Engineer: The target is a DUF6916 family protein from Sphingomonadales: MSNTECIGWSDFAGREGRAYTLQAGGDLHEVTLEHAKHLGGAIRAGGSFRLAFRGPCEPVLPQAVYRLQGEDFDGEIFLVPISRDDTGTLYEAIFN

The starting nanobody, numbered sequentially rather than by an antibody scheme, is: EVQLVESGGGLVQAGGSLRLSCVASGILIEDHIMAWYRQPPGNERDWVATIHKDSPLYADSVKGRFTVSRDNAKNTLYLQMNSLEPEDTATYYCWDYDNDIWGQGTLVTVSS

Backbone model:
């Protein structure tokens, strides 16, 4: 996963509700940070953490690395589509 | 307390089938986002499949071969794995997204 070692909990702590843009090839998709959960541990500086982003119901983006851009963040993250319903598609990123 | 326990792993020939089970105790999984992940030897844990209510999602690598389902009466999540390939060899883990709880894993080895 690109940039995972440079990305830390402080980049997302307290930022639930913020909008971000995912770049998937030539297309842009708006997602909202729905959950940020600190997992702790010693491997990653600042501890491991998990994020959940909600995007549009369609398309369901495949498991891959995407460029995530927000007001004060620009980096590549690995996302997994973990749920889809009439409120959107939920994507998880985990940083060990 | 709250536990997820996987079973059904083992050694199987390429082209074969296995069904994995994940029995939950201490919680009801009926409305939860439930997932299967796998960790190939020496590699990171990869997403396999998720089910939420009646909506499954699958990794591209397993679509058409694997089916995730749940039996609410038995509080159990299943993964039916068909047309197994050596690259499916991994420890398979059950995950409850709502509670952020993992099982201990069950090893699947697919021999060529």
């Amino acid at each position: 996963m690109s940039n995972t070692e440079c990305i830390g909990w402080s980049d997302f702590a307290g930022r639930e509700g913020r909008a971000y843009t995912l770049q998937a090839g030539g297309d842009l998709h708006e997602v909202t940070l729905e959950h940020a959960k600190h997992l702790g541990g010693a491997i990653r500086a600042g501890g491991s953490f998990r994020l959940a982003f909600r995007g549009p119901c369609e398309p369901v983006l495949p498991q891959a690395v995407y460029r995530l851009q927000g007001e004060d963040f620009d980096g590549e993250i690995f996302l997994v589509p973990i749920s889809r319903d009439d409120t959107g598609t939920l994507y998880e990123a985990i940083f060990n | 307390e709250v536990q997820l326990v996987e079973s059904g792993g083992g050694l199987v020939q390429a082209g074969g089938s296995l069904r994995l089970s994940c029995v939950a105790s201490g919680i009801l999984i009926e409305d939860h986002i439930m997932a299967w992940y796998r960790q190939p030897p020496g590699n990171e844990r990869d997403w396999v499949a998720t089910i939420h209510k009646d909506s499954p999602l699958y990794a591209d690598s397993v679509k058409g071969r694997f089916t995730v389902s749940r039996d609410n009466a038995k509080n159990t999540l299943y993964l039916q794995m068909n047309s197994l390939e050596p690259e499916d060899t991994a420890t398979y883990y059950c995950w409850d997204y709502d509670n952020d709880i993992w099982g201990q894993g069950t090893l699947v080895t697919v021999s060529s």

Analyst: Every structure and binding outcome here is a computed prediction, with no measurement behind it.

Engineer: What happens with W95Y and D100E, both in CDR3?

Analyst: The pair is predicted to bind worse. In the parent sequence, Trp95 rests against the target's Arg50 and Glu92, while Asp100 forms salt bridges with its Lys37 and Arg50. The variant keeps a ring and a negative charge but has no reliable pose, so shape or reach may matter.

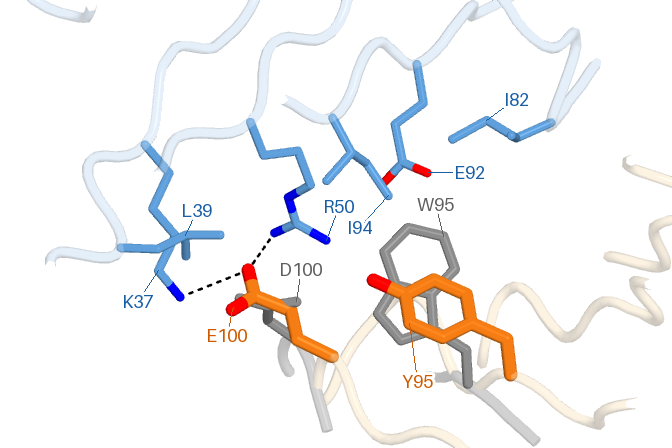
W95Y and D100E near target Lys37, Arg50 and Glu92, with old side chains gray, new ones orange and target residues blue. Each close-up shows one of several predicted models, with close polar atoms joined by dashes; the text follows the consensus of the predictions, so the two can differ.

Engineer: And L57D with A59G, in CDR2?

Analyst: Predicted affinity decreases. Leu57 lies against the target's Pro81, Ile82 and Ser83, and Ala59 grazes its Gln63. The variant cannot be placed with confidence. A charge may suit that largely nonpolar patch poorly, though glycine could also loosen the loop.

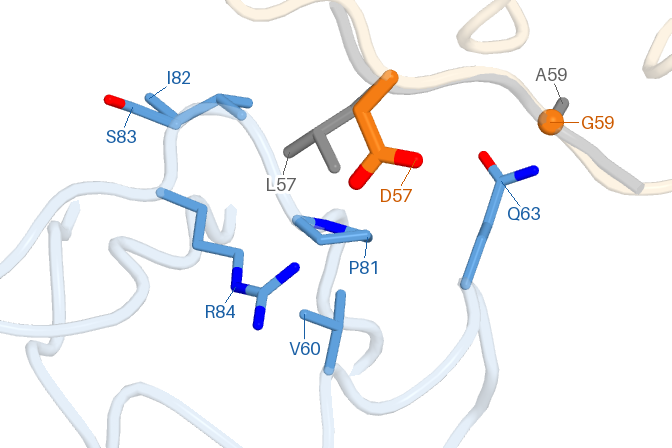
L57D and A59G overlaid on the parent pose, near target Gln63, Pro81, Ile82 and Ser83.

Engineer: What about A59H alone?

Analyst: It is predicted to impair binding. Ala59 only brushes the target's Gln63, yet histidine leaves the pose uncertain. So faint a contact does little to explain the loss.

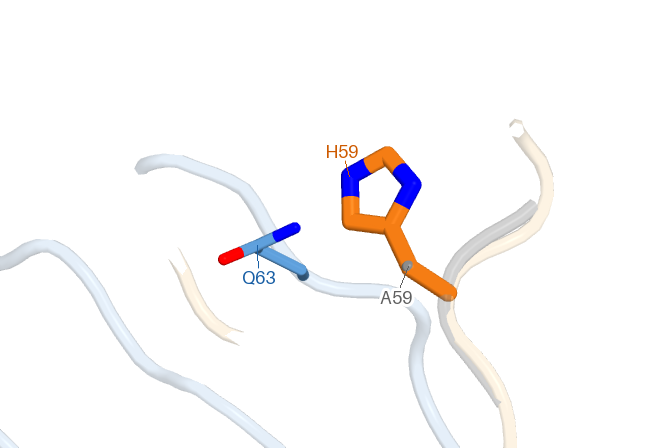
A59H overlaid on the parent pose, beside target Gln63.

Engineer: How does I33N in CDR1 fare?

Analyst: Predicted binding is reduced. Ile33 sits against the target's Ser83, and no dependable pose emerges with asparagine. I infer that nonpolar bulk serves better here than a polar amide.

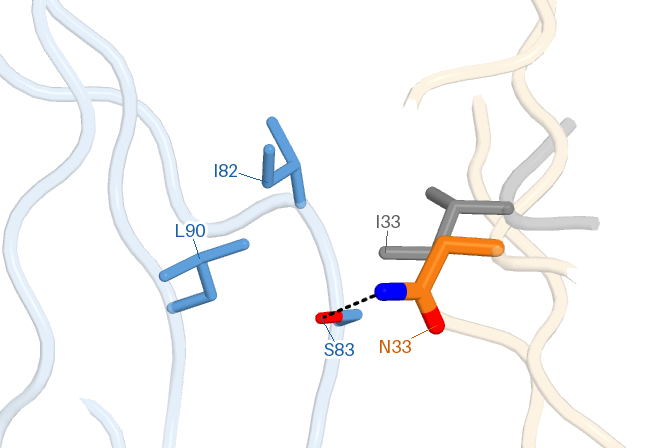
I33N near target Ile82, Ser83 and Leu90.

Engineer: What do T50S and K53R do in CDR2?

Analyst: Predicted affinity increases greatly, and this becomes the parent sequence. The binder's Thr50 leans on the target's Ile82; serine keeps that contact and adds a hydrogen bond to its backbone. Losing a methyl group may let the hydroxyl approach. Arg53 just reaches the target's Asp85, where Lys53 has no lasting contact. Serine offers the clearer explanation, but the two effects are not separated.

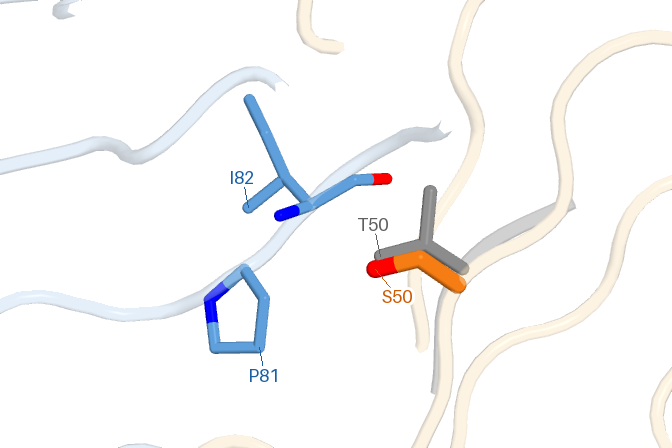
T50S beside target Pro81 and Ile82.

Engineer: Then S50M?

Analyst: It is predicted to bind far worse, and no trustworthy pose remains. Methionine lacks the hydroxyl that bonds to the target's Ile82 backbone, and it probably needs more room than this spot offers.

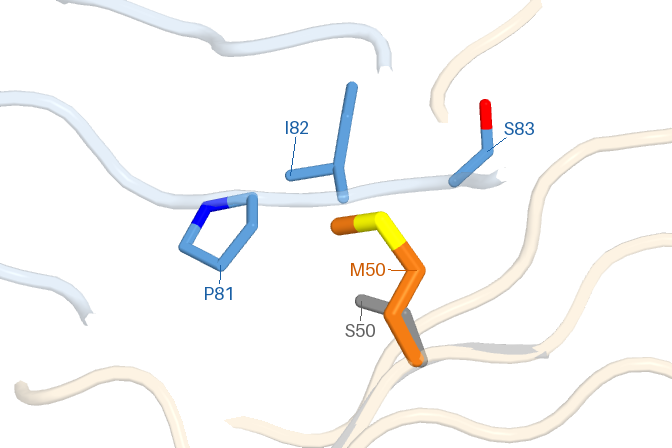
S50M overlaid on the parent pose, near target Pro81, Ile82 and Ser83.

Engineer: How about S50I with Y97F in CDR3?

Analyst: Together they are predicted to be strongly deleterious. In the parent sequence, Tyr97 contacts the target's Arg50, Ile82 and Leu90, and its backbone hydrogen-bonds to that arginine. The variant's placement is unresolved. Isoleucine, like methionine, removes the binder's Ser50 hydroxyl, so phenylalanine need not be responsible.

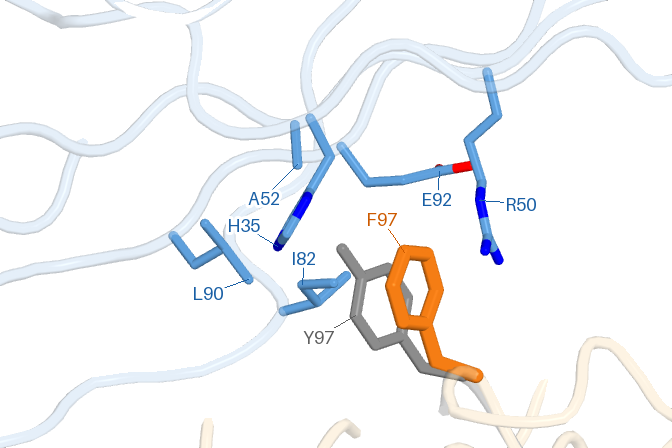
Y97F overlaid on the parent pose, near target Arg50, Ile82 and Leu90.

Engineer: What follows from Y97M and D100E?

Analyst: Predicted binding is sharply reduced. Met97 keeps the tyrosine's neighbors and adds the target's Glu92, but loses the backbone hydrogen bond to its Arg50. Glu100 forms salt bridges with target Lys37 and Arg50, where Asp100 now reaches only the arginine. The binder's Trp47 and Trp95 also gain hydrogen bonds. These additions do not explain the loss; the missing ring and backbone bond at position 97 might.

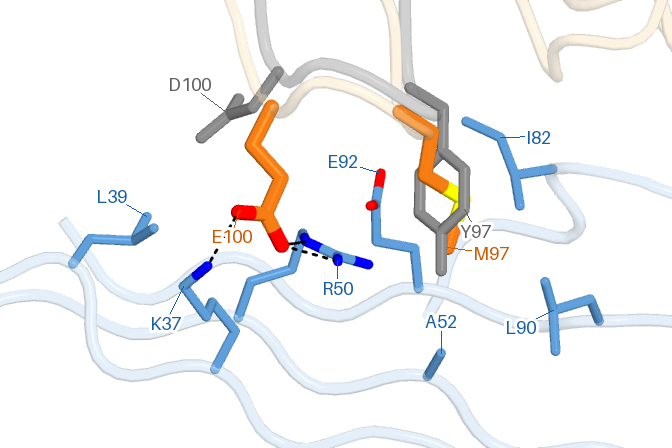
Y97M and D100E near target Lys37, Arg50, Ile82, Leu90 and Glu92.

Engineer: And D100P?

Analyst: Proline is predicted to improve binding, and it is carried forward. It trades the salt bridge to the target's Arg50 for contact with its Lys37 and Leu39. Elsewhere, the binder's Arg45, Trp47 and Trp95 gain hydrogen bonds to target Met1, Gln63 and Glu92, respectively, while some packing against target Ile82 and Arg50 disappears. The compact ring may fit the nonpolar parts of leucine and lysine while stiffening CDR3.

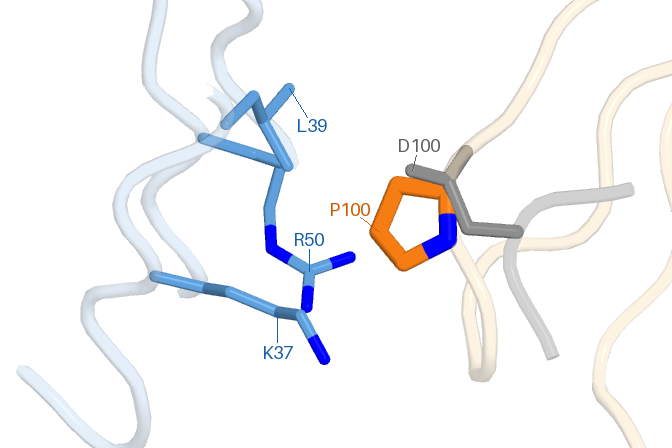
D100P beside target Lys37, Leu39 and Arg50.

Engineer: What about S50T with A59Y?

Analyst: Predicted affinity decreases steeply. Threonine still touches the target's Ile82 but loses the hydrogen bond to its backbone, and Tyr59 merely skims its Gln63. The binder's Arg45 also loses its backbone bond to target Met1. This fits a preference for serine, although tyrosine may share the blame.

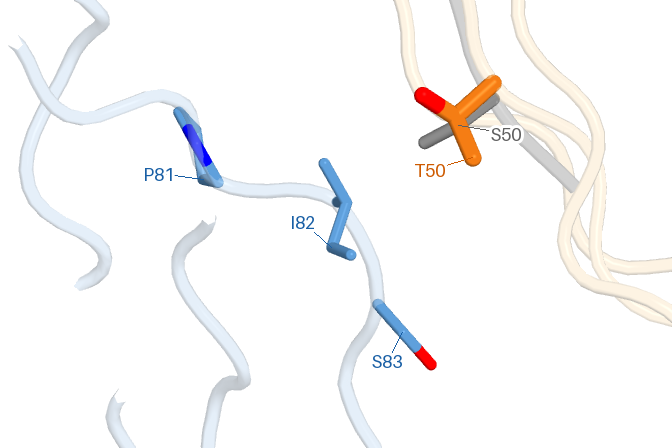
S50T near target Pro81, Ile82 and Ser83.

Engineer: How do W95M and P100W turn out?

Analyst: They are predicted to bind much worse. Trp95 hydrogen-bonds to the target's Glu92 and lies against its Ile94, whereas methionine makes no stable contact. Trp100 leaves target Lys37 and spreads over Leu39, Arg50, Glu92 and Ile94. A tryptophan there apparently cannot stand in for the one at position 95.

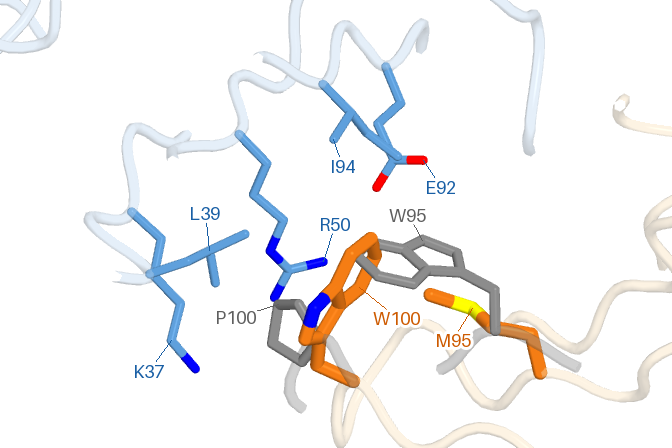
W95M and P100W near target Lys37, Leu39, Arg50, Glu92 and Ile94.

Engineer: And W95N with P100I?

Analyst: This pair is predicted to be deleterious. Asn95 also fails to hold the target, probably because it lacks tryptophan's reach and broad face. Ile100 retains target Lys37 and Leu39 and adds Arg50, but the binder's Trp102 loses touch with target Ile94. Either substitution could contribute.

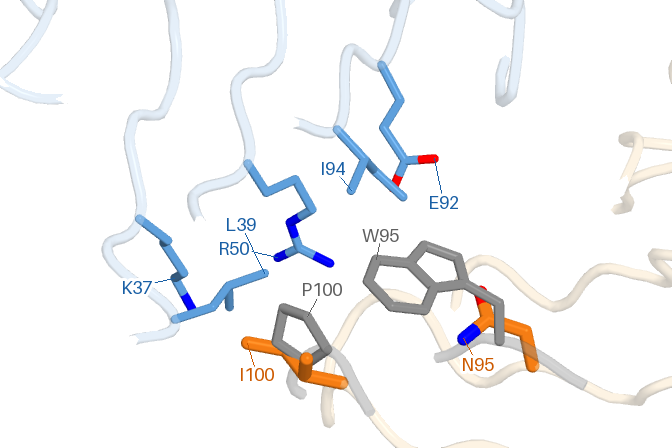
W95N and P100I near target Lys37, Leu39, Arg50, Glu92 and Ile94.

Engineer: What comes of S50M with Y97N?

Analyst: They are predicted to impair binding severely, leaving no credible pose. The hydroxyl that bonds to target Ile82 goes, as does the ring now lying against target Arg50, Ala52, Leu90 and Glu92. S50M alone carries a large predicted penalty, so this says little about asparagine.

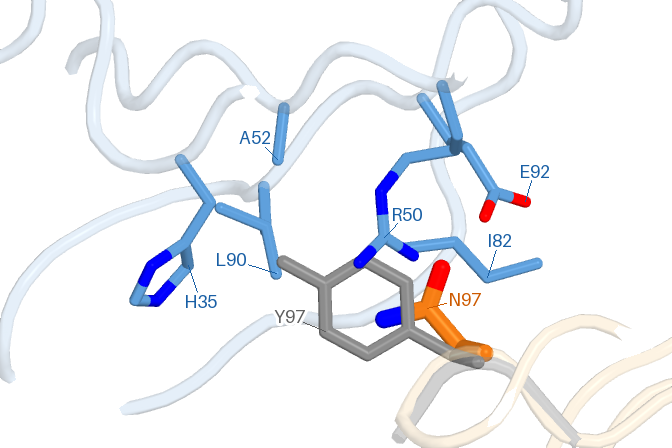
Y97N overlaid on the parent pose, near target Arg50, Ala52, Leu90 and Glu92.

Engineer: What about H52D in CDR2 with Y97F?

Analyst: Predicted binding is improved, making this the parent sequence. The binder's His52 has only a glancing contact with target Ser83; aspartate settles against it and forms a hydrogen bond, despite the like charge of target Asp85 nearby. Phe97 preserves the tyrosine's contacts and adds target His35 and Ile82, perhaps fitting better without the hydroxyl. Neither substitution can take sole credit.

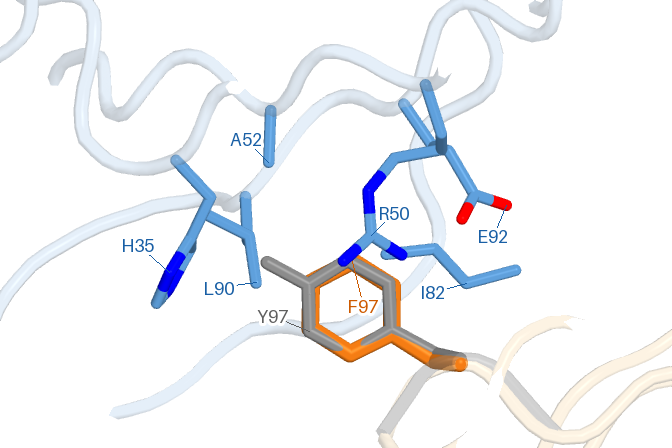
Y97F among target His35, Arg50, Ala52, Ile82, Leu90 and Glu92.

Engineer: How do S50Y and L57N fare?

Analyst: The variant is predicted to bind far worse, and its pose is uncertain. Tyrosine has a hydroxyl, but presumably holds it too far out to replace serine's bond to target Ile82. Asparagine also replaces the nonpolar side chain that meets target Ser83.

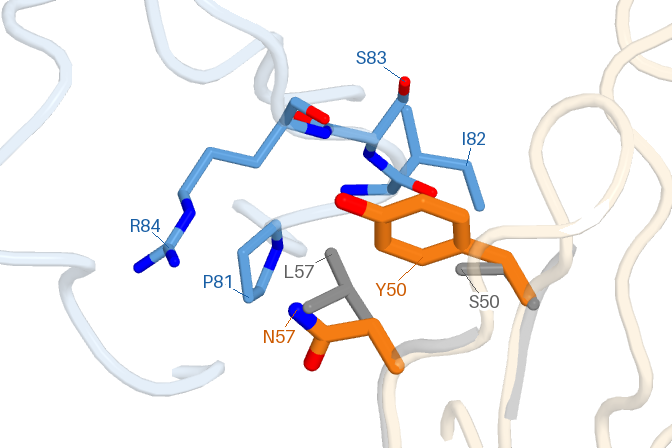
S50Y and L57N overlaid on the parent pose, near target Pro81, Ile82 and Ser83.

Engineer: And L57V with P100Y?

Analyst: Predicted affinity decreases greatly. The shorter Val57 loses target Ser83 and hardly reaches Pro81 and Ile82. Tyr100 adds target Arg50 to proline's contacts, but the binder's Phe97 loses target His35, and its Trp102 loses a hydrogen bond to target Asn96. Bulk at position 100 may shift the loop, though valine could matter too.

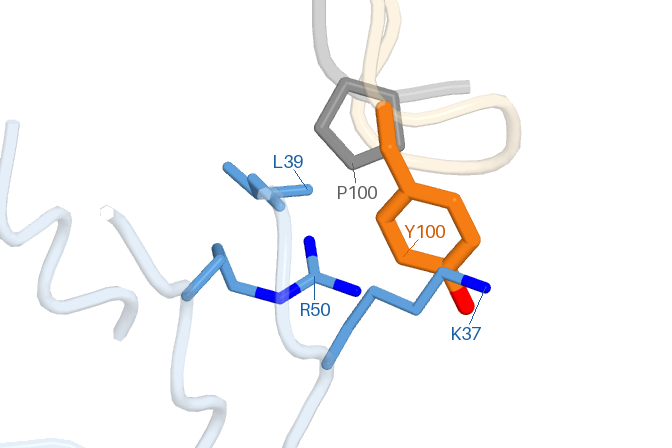
P100Y beside target Lys37, Leu39 and Arg50.

Engineer: What happens with D52T and F97N?

Analyst: Predicted binding is heavily reduced, with no convincing pose. Threonine may not reproduce aspartate's hydrogen bond to target Ser83. Asparagine, small and polar, seems a poor replacement for a ring that spans the target's Ala52, Ile82 and Leu90.

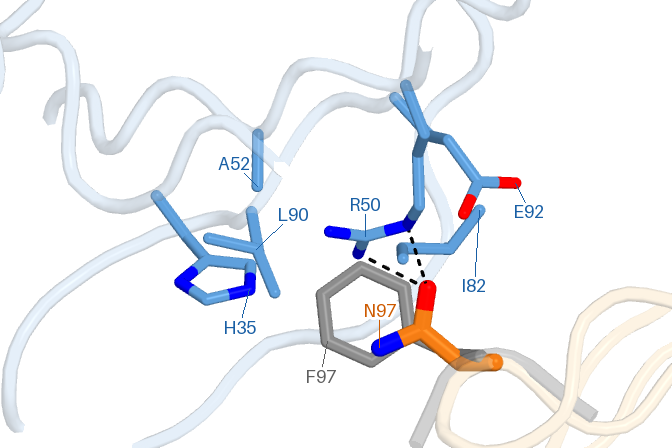
F97N among target His35, Arg50, Ala52, Ile82, Leu90 and Glu92.

Engineer: And L57D with F97L?

Analyst: These are predicted to be highly deleterious, and the binder cannot be positioned reliably. Leucine stays nonpolar but lacks the flat face that phenylalanine offers target His35 and Arg50. Aspartate puts a charge where Leu57 meets target Ser83. Both are plausible causes.

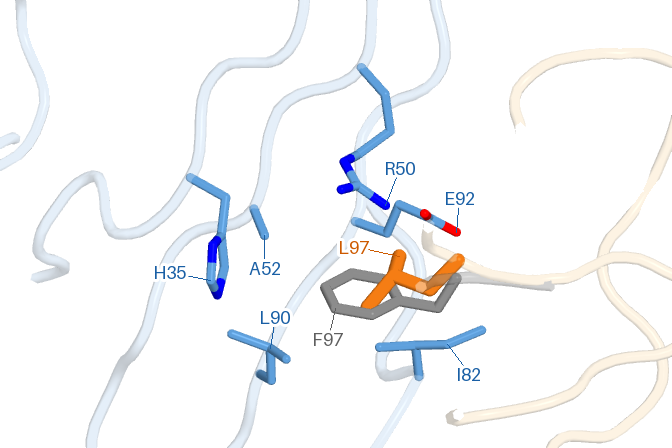
F97L overlaid on the parent pose, near target His35, Arg50, Ile82 and Leu90.

Engineer: Which design is best overall?

Analyst: The one carrying T50S, H52D, K53R, Y97F and D100P. It has a confidently modelled interface and is predicted to bind far better than the start: EVQLVESGGGLVQAGGSLRLSCVASGILIEDHIMAWYRQPPGNERDWVASIDRDSPLYADSVKGRFTVSRDNAKNTLYLQMNSLEPEDTATYYCWDFDNPIWGQGTLVTVSS

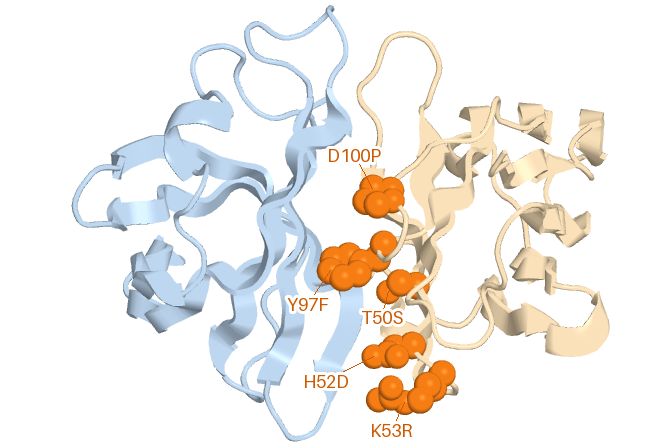
The final complex, with the target pale blue, the binder pale orange and side chains that differ from the start as orange spheres.

Engineer: So what does this target want from a binder?

Analyst: Along the target's strand from Pro81 to Ser83, the predictions favor small hydrogen-bonding side chains with nonpolar neighbors. The binder's Ser50 bonds to the target's Ile82 backbone and its Asp52 to target Ser83, with the binder's Ile33 and Leu57 alongside.

In CDR3 they favor rings. Trp95 meets target Glu92 and Ile94, Phe97 covers the patch around target Arg50 and Leu90, and compact Pro100 suits target Lys37 and Leu39 better than a salt-bridging aspartate does.

The framework contributes too, though no round varies it. The binder's Tyr37 bonds to target Glu92, its residues 44 to 46 engage the target's N-terminus, its Trp47 meets target Gln63, Val80 and Pro81, and its Trp102 meets target Ile94 and Asn96.

The predictions disfavor anything larger than serine at binder position 50, asparagine at 33 and histidine at 59. Replacing Leu57 or Trp95, losing the aromatic ring at 97 and adding bulk at 100 also look unfavorable, though that evidence comes only from paired substitutions.